# Fitting a minibinder to a Cellulomonas oxidase family protein

How does a small helical protein cover a surface where greasy side chains lie among exposed backbone and positive charges? Burying hydrophobic groups generally helps, but polar groups need compensation for the water they lose. That is the problem facing a 68-residue minibinder against a pyridoxamine 5'-phosphate oxidase family protein from Cellulomonas.

Target sequence: MTSALGESIWSQLAAATQTRTAFTLVQVGTAGPDGPQVRAMILRAVTAPHLFLATDRRTPKVAALLADPRIAITGWDPDQQVQLRLRGTAELVEDPTTLAQAWASFGPGTRALFTAPAPAGTPLSAAPGRDDAEPVERFGWLRVRVTEIDHLDLAGPEQRRHLLRQEDDWDPVPIVP

Starting binder: MTSPEELFEKTKERLKKKGIELTDEQTKALKLFTEEMHDMFSKMFSEKILTVLVADMFMEIRLGLPVS

In silico complex, binder last:
């Protein structure tokens, strides 16, 4: 049974994929062979305890996640004065039906990021007319399994901070802010 | 910040200052992407910040180029 705070957090994350809130853009950290790296990414889908991110499979962040799947995500909502810090693990979705559903859910601007002609240097005999190789081959759908949420609430006269863990069904434990 | 067209032009200018000239196909892709980013974030970020975010994402993902 999930707590009221746990349900609220997951509802807000899900809403960020629909109504474009402060949590729609998150900072995503990966552990890599050259040290940790962080970049902004768009939160694309949420089904607790999972988050989904779109990326290019050829990027260093994907190589880093294949070597070490640990991932950290942070977001800040200035209107609520809330910081979320999420920890978990990521994997590339390989199921073709799930990939097709994700791709179909995107707007044309997002699809345009991944729809490109063959890389420079590709023989012309191999490049033109490969419409079915576009979006799927370079498109990466990252499924993040969230195991821990750190919720820092700075609104009001007393700041409050809670740790929520998936293994405890997101039951909040108050910790020092 | 005003319009998706203005964000698009500022982003192209930033890429050009980095020595990046877009093909016609890349220009169409950037225009579509800036429209989406403007719709998502124009109320949350200044034009300057959003220009940097759009350029960086486009460079990394669409162009396969290092950012920063």
């Amino acid at each position: 049974m999930t707590s009221a705070l746990g349900e609220s957090i997951w509802s807000q994350l899900a809403a960020a994929t629909q109504t474009r809130t402060a949590f729609t853009l998150v900072q995503v950290g990966t552990a890599g062979p050259d040290g940790p790296q962080v970049r902004a990414m768009i939160l694309r889908a949420v089904t607790a305890p999972h988050l989904f991110l779109a990326t290019d499979r050829r990027t260093p962040k994907v190589a880093a996640l294949l070597a070490d799947p640990r991932i950290a995500i942070t977001g800040w909502d200035p209107d609520q004065q809330v910081q979320l810090r999420l920890r978990g693990t990521a994997e590339l979705v390989e199921d073709p039906t799930t990939l097709a559903q994700a791709w179909a859910s995107f707007g044309p601007g997002t699809r345009a990021l991944f729809t490109a002609p063959a890389p420079a240097g590709t023989p012309l005999s191999a490049a033109p007319g490969r419409d079915d190789a576009e979006p799927v081959e370079r498109f990466g759908w990252l499924r993040v399994r969230v195991t821990e949420i750190d919720h820092l609430d700075l609104a009001g006269p007393e700041q409050r901070r809670h740790l929520l863990r998936q293994e405890d069904d997101w039951d909040p434990v108050p910790i020092v802010p | 910040m005003t319009s998706p067209e203005e964000l698009f032009e500022k982003t192209k200018e930033r890429l050009k200052k980095k020595g990046i000239e877009l093909t016609d196909e890349q220009t169409k892709a950037l225009k579509l992407f800036t429209e989406e980013m403007h719709d998502m974030f124009s109320k949350m970020f200044s034009e300057k910040i959003l220009t940097v975010l759009v350029a960086d994402m486009f460079m990394e993902i669409r162009l396969g180029l290092p950012v920063s």

All structures and binding changes here are computed, and none has been checked by experiment. Each mutant is made from, and compared with, the working design, meaning the best so far. Target residues are labelled as such; all others are the binder's.

## The contact faces of helices 2 and 3

E36→M/M57→Q/R62→Y is predicted to be unfavorable for binding. E36, on helix 2, hydrogen-bonds to the backbone of target G109 and T110, and R62, on helix 3, to that of target A112 and T115. M57 only grazes the target. The mutant cannot be placed reliably; losing the glutamate's hydrogen bonds is one possible cause.

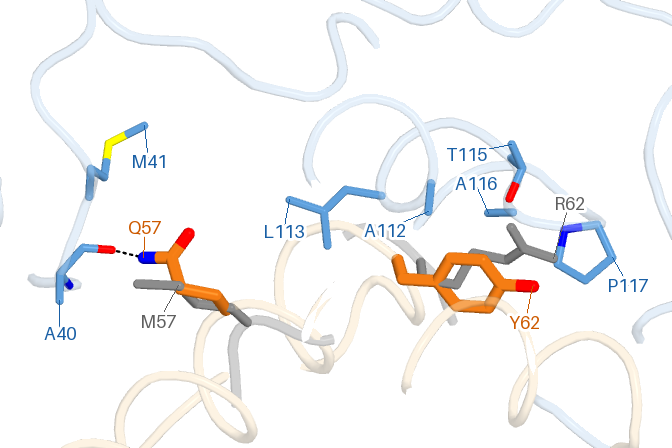
R62→Y and M57→Q near target A40, M41, A112 and L113, with old side chains gray, new ones orange and target residues blue. The close-ups each come from a single predicted structure, whose polar contacts are dashed; the text counts only contacts that most of the models share.

The Q26→H/L53→I/V67→P variant is a keeper, predicted to bind better, and becomes the working design. On helix 3, L53 merely brushes target L25, whereas I53 packs against it. M37 and M57 also gain contacts with target I42 and M41, respectively. Positions 26 and 67 make no steady contact before or after, so snugger hydrophobic packing is a plausible explanation, though no mutation is isolated.

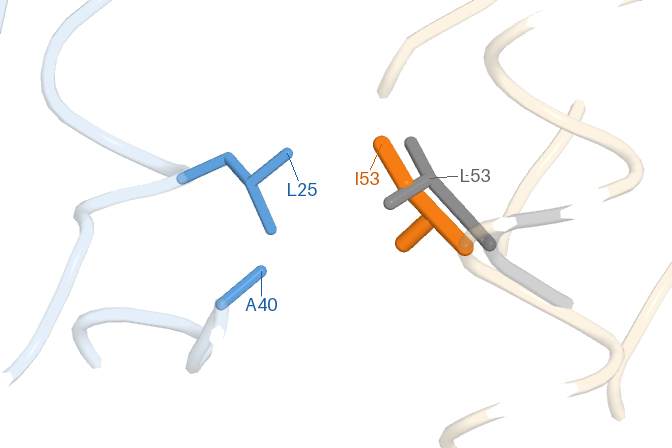
L53→I beside target L25 and A40.

Predicted affinity following L32→E/F33→M/I61→Q turns out far lower. L32 rests on target A112, F33 on target G109 and L113, and I61 on target L113 and F114. No dependable complex emerges, perhaps because charged and polar groups now face a largely nonpolar helix.

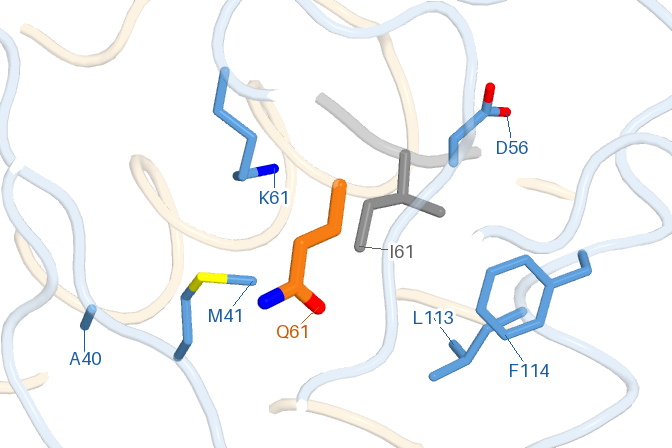
I61→Q among target M41, L113 and F114.

In terms of modelled binding, E25→N/F33→N/F41→K is a large step backward. These helix 2 positions span the site: E25 touches target P117, F33 meets target L113, and F41 covers target T24, L25 and I42. The mutant's placement is uncertain, but trading aromatic rings for an amide and a charge probably costs hydrophobic burial.

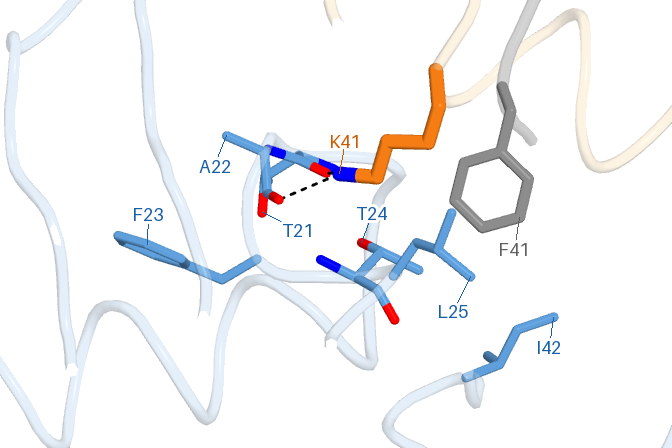
F41→K beside target T24, L25 and I42.

## Helix 3 and its charged neighbours

Consider E60→L, which is expected to worsen binding. E60 lies against target T59 and forms a salt bridge with target K61. Leucine cannot pair with lysine, which may explain why this mutant has no well-defined binding position.

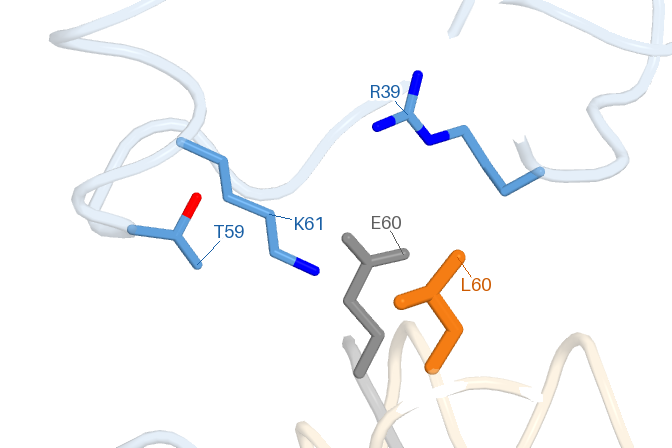
E60→L near target R39, T59 and K61.

M37→F/F58→L/R62→Y is computed to be strongly unfavorable. M37 contacts target I42, while F58 and R62 both lean on target L113. The mutations add bulk at the first patch and reshape the second. Without a trustworthy structure, their effects cannot be separated.

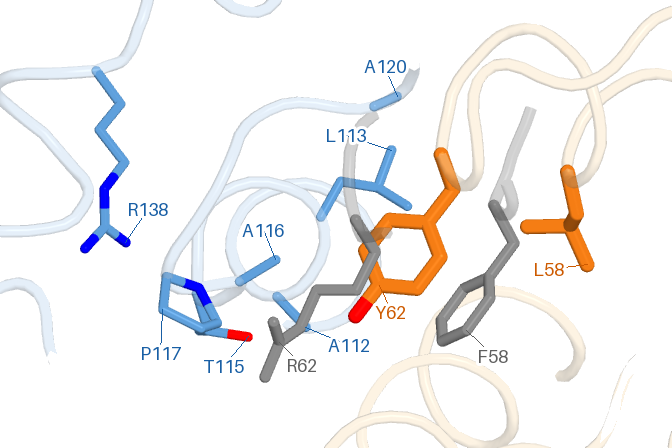
R62→Y and F58→L around target A112, L113 and R138.

## Along helix 2 and across to helix 3

The M40→Y/F41→Y/M44→R variant is dropped, with weaker predicted binding. M40 and F41 share target I42, and M44 lies against target R20 and T21. The new geometry is unresolved, but arginine may be repelled by target R20, and tyrosine hydroxyls may be costly to bury.

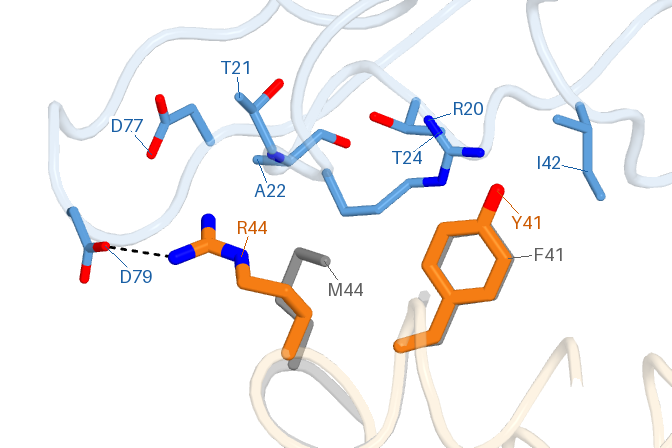
M44→R and F41→Y near target R20, T21, T24 and I42.

Computed affinity following A29→L/E60→Y/I61→W turns out much lower. A29 sits against target A112 and I61 against target L113 and F114, so larger replacements may crowd that helix. Tyrosine also forfeits E60's salt bridge. No convincing bound arrangement is found.

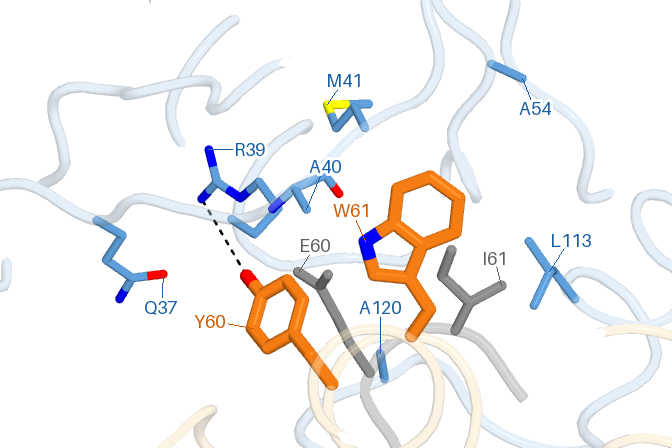
I61→W and E60→Y near target R39, M41 and L113.

For predicted binding, F41→Q is a major setback, and this time the mutation stands alone. Glutamine replaces the ring covering target T24, L25 and I42, and the binder no longer settles into a clear position. A polar amide appears poorly suited to this greasy patch.

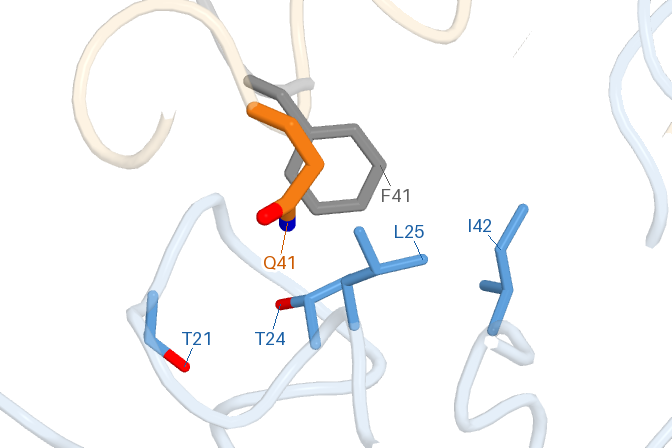
F41→Q facing target T24, L25 and I42.

Consider F33→Y/F41→L/E60→D, which is predicted to weaken binding. Y33 retains the contacts with target G109 and L113. D60 keeps the salt bridge but loses target T59. L41 touches target T24 without reaching target L25 or I42, while M40 picks up target T24. The smaller side chains at 41 and 60 may have suitable chemistry but too little reach.

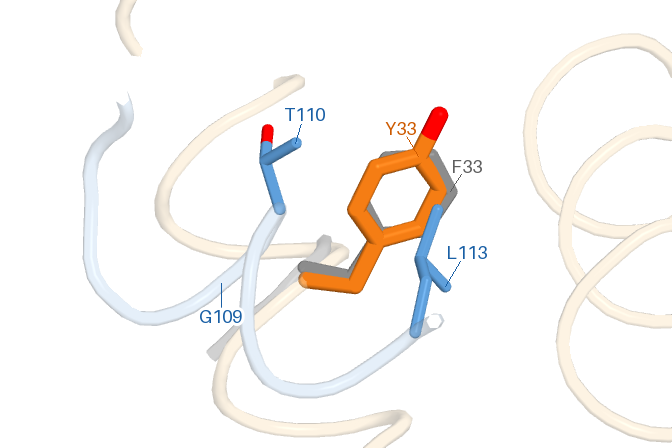
F33→Y beside target G109, T110 and L113.

## Around target A112 and L113

A29→L is unfavorable for modelled binding. Alanine fits against target A112, and leucine leaves the binder's placement in doubt, suggesting there is little spare room. The loss is smaller than with A29→L/E60→Y/I61→W, so the helix 3 mutations probably add harm there.

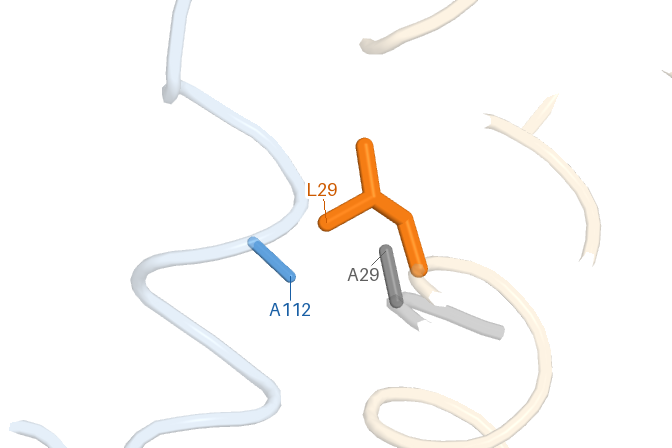
A29→L opposite target A112.

The A29→S/M57→E/R62→V variant is another to drop, as it is expected to bind worse. In the working design, M57 lies across target A40, M41 and I42, where glutamate could mean burying a charge. Serine adds polarity beside target A112, and valine removes arginine's hydrogen bonds. No reliable structure shows which matters most.

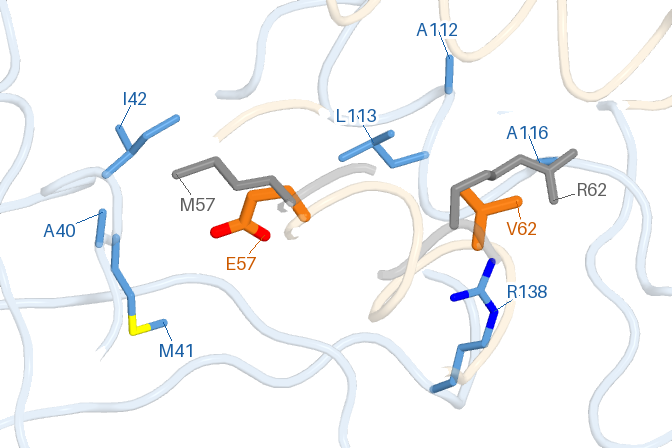
R62→V and M57→E near target M41, I42, L113 and R138.

Predicted affinity following R62→A turns out higher, and the working design takes it on. Arginine hydrogen-bonds to the target backbone but sits near the like charge of target R138. Alanine gives up those bonds and still touches target L113, while H26 gains a hydrogen bond to the backbone of target P117. Relief of repulsion may outweigh the lost bonds. Tyrosine and valine also remove the charge, but their bulk or accompanying mutations could mask any benefit.

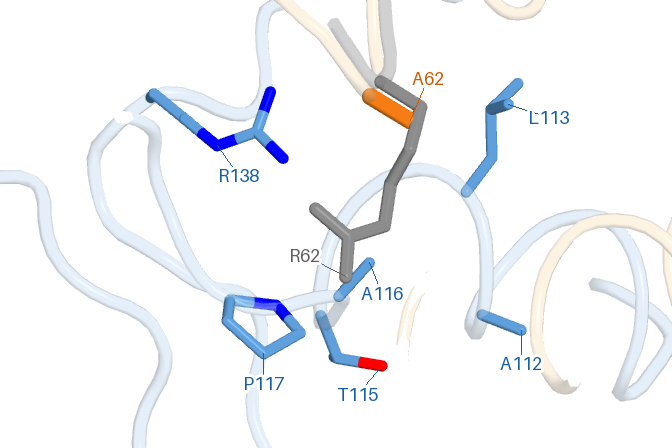
R62→A near target A112, L113, T115 and R138.

## The end of helix 2 and the following loop

In terms of computed binding, M40→F is an improvement, and it is carried forward. Methionine touches target R20 and I42, while phenylalanine keeps only target R20. Aromatic rings can pair favorably with arginine, but the contacts alone do not explain the gain.

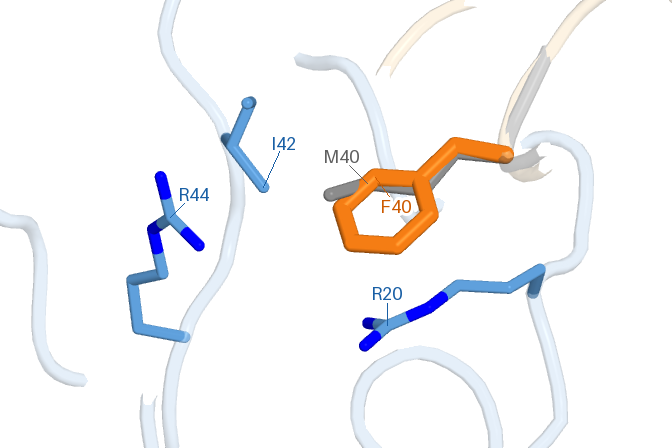
M40→F near target R20, I42 and R44.

Consider K17→E/T27→I/F45→Y, which is predicted to improve binding and is kept. Positions 17, on helix 1, and 27, on helix 2, have no persistent target contact in either form. Loop residue Y45 rests on target L25 as F45 does, and E36 loses its packing against target T110 while keeping its hydrogen bonds. None of this clearly accounts for the improvement.

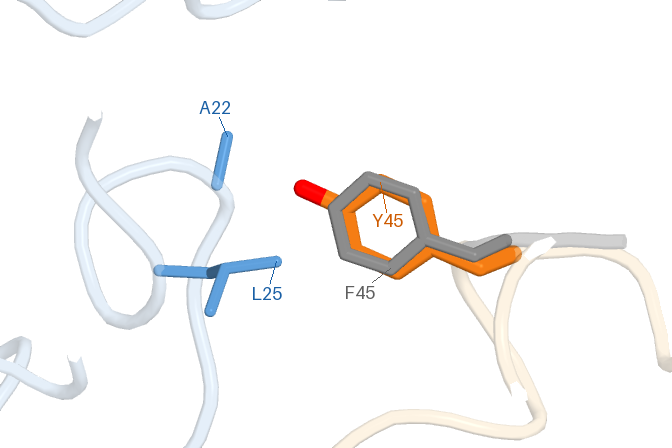
F45→Y beside target A22 and L25.

## The whole interface

The best design carries K17→E/Q26→H/T27→I/M40→F/F45→Y/L53→I/R62→A/V67→P. Its interface is confidently modelled, and it is predicted to bind far better than the starting binder.

Final binder: MTSPEELFEKTKERLKEKGIELTDEHIKALKLFTEEMHDFFSKMYSEKILTVIVADMFMEIALGLPPS

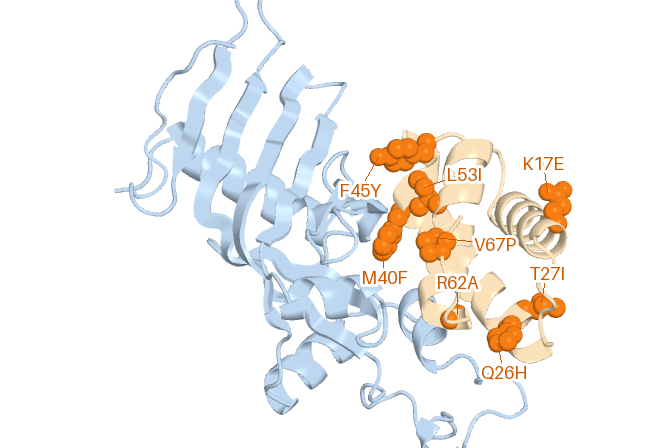
The final complex, with the target pale blue, the binder pale orange and side chains that differ from the start as orange spheres.

The predictions favor hydrophobic cover on two patches. Around target L25 and I42, F41 has the clearest support, joined by M37, I53, M57 and an aromatic residue at 45. Around target A112 and L113, the favored design combines the nonpolar L32, F33, F58 and I61 with small alanines at 29 and 62. Of these positions, only 29, 41 and 62 are tested alone.

Among the polar contacts, the predictions favor E60 paired with target K61 and, less directly, E36 bonded to the backbone of target G109 and T110. Beside target R20, they prefer phenylalanine to methionine at 40. They argue against a polar side chain at 41, extra bulk at 29, loss of the negative charge at 60, and arginine at 62 next to target R138.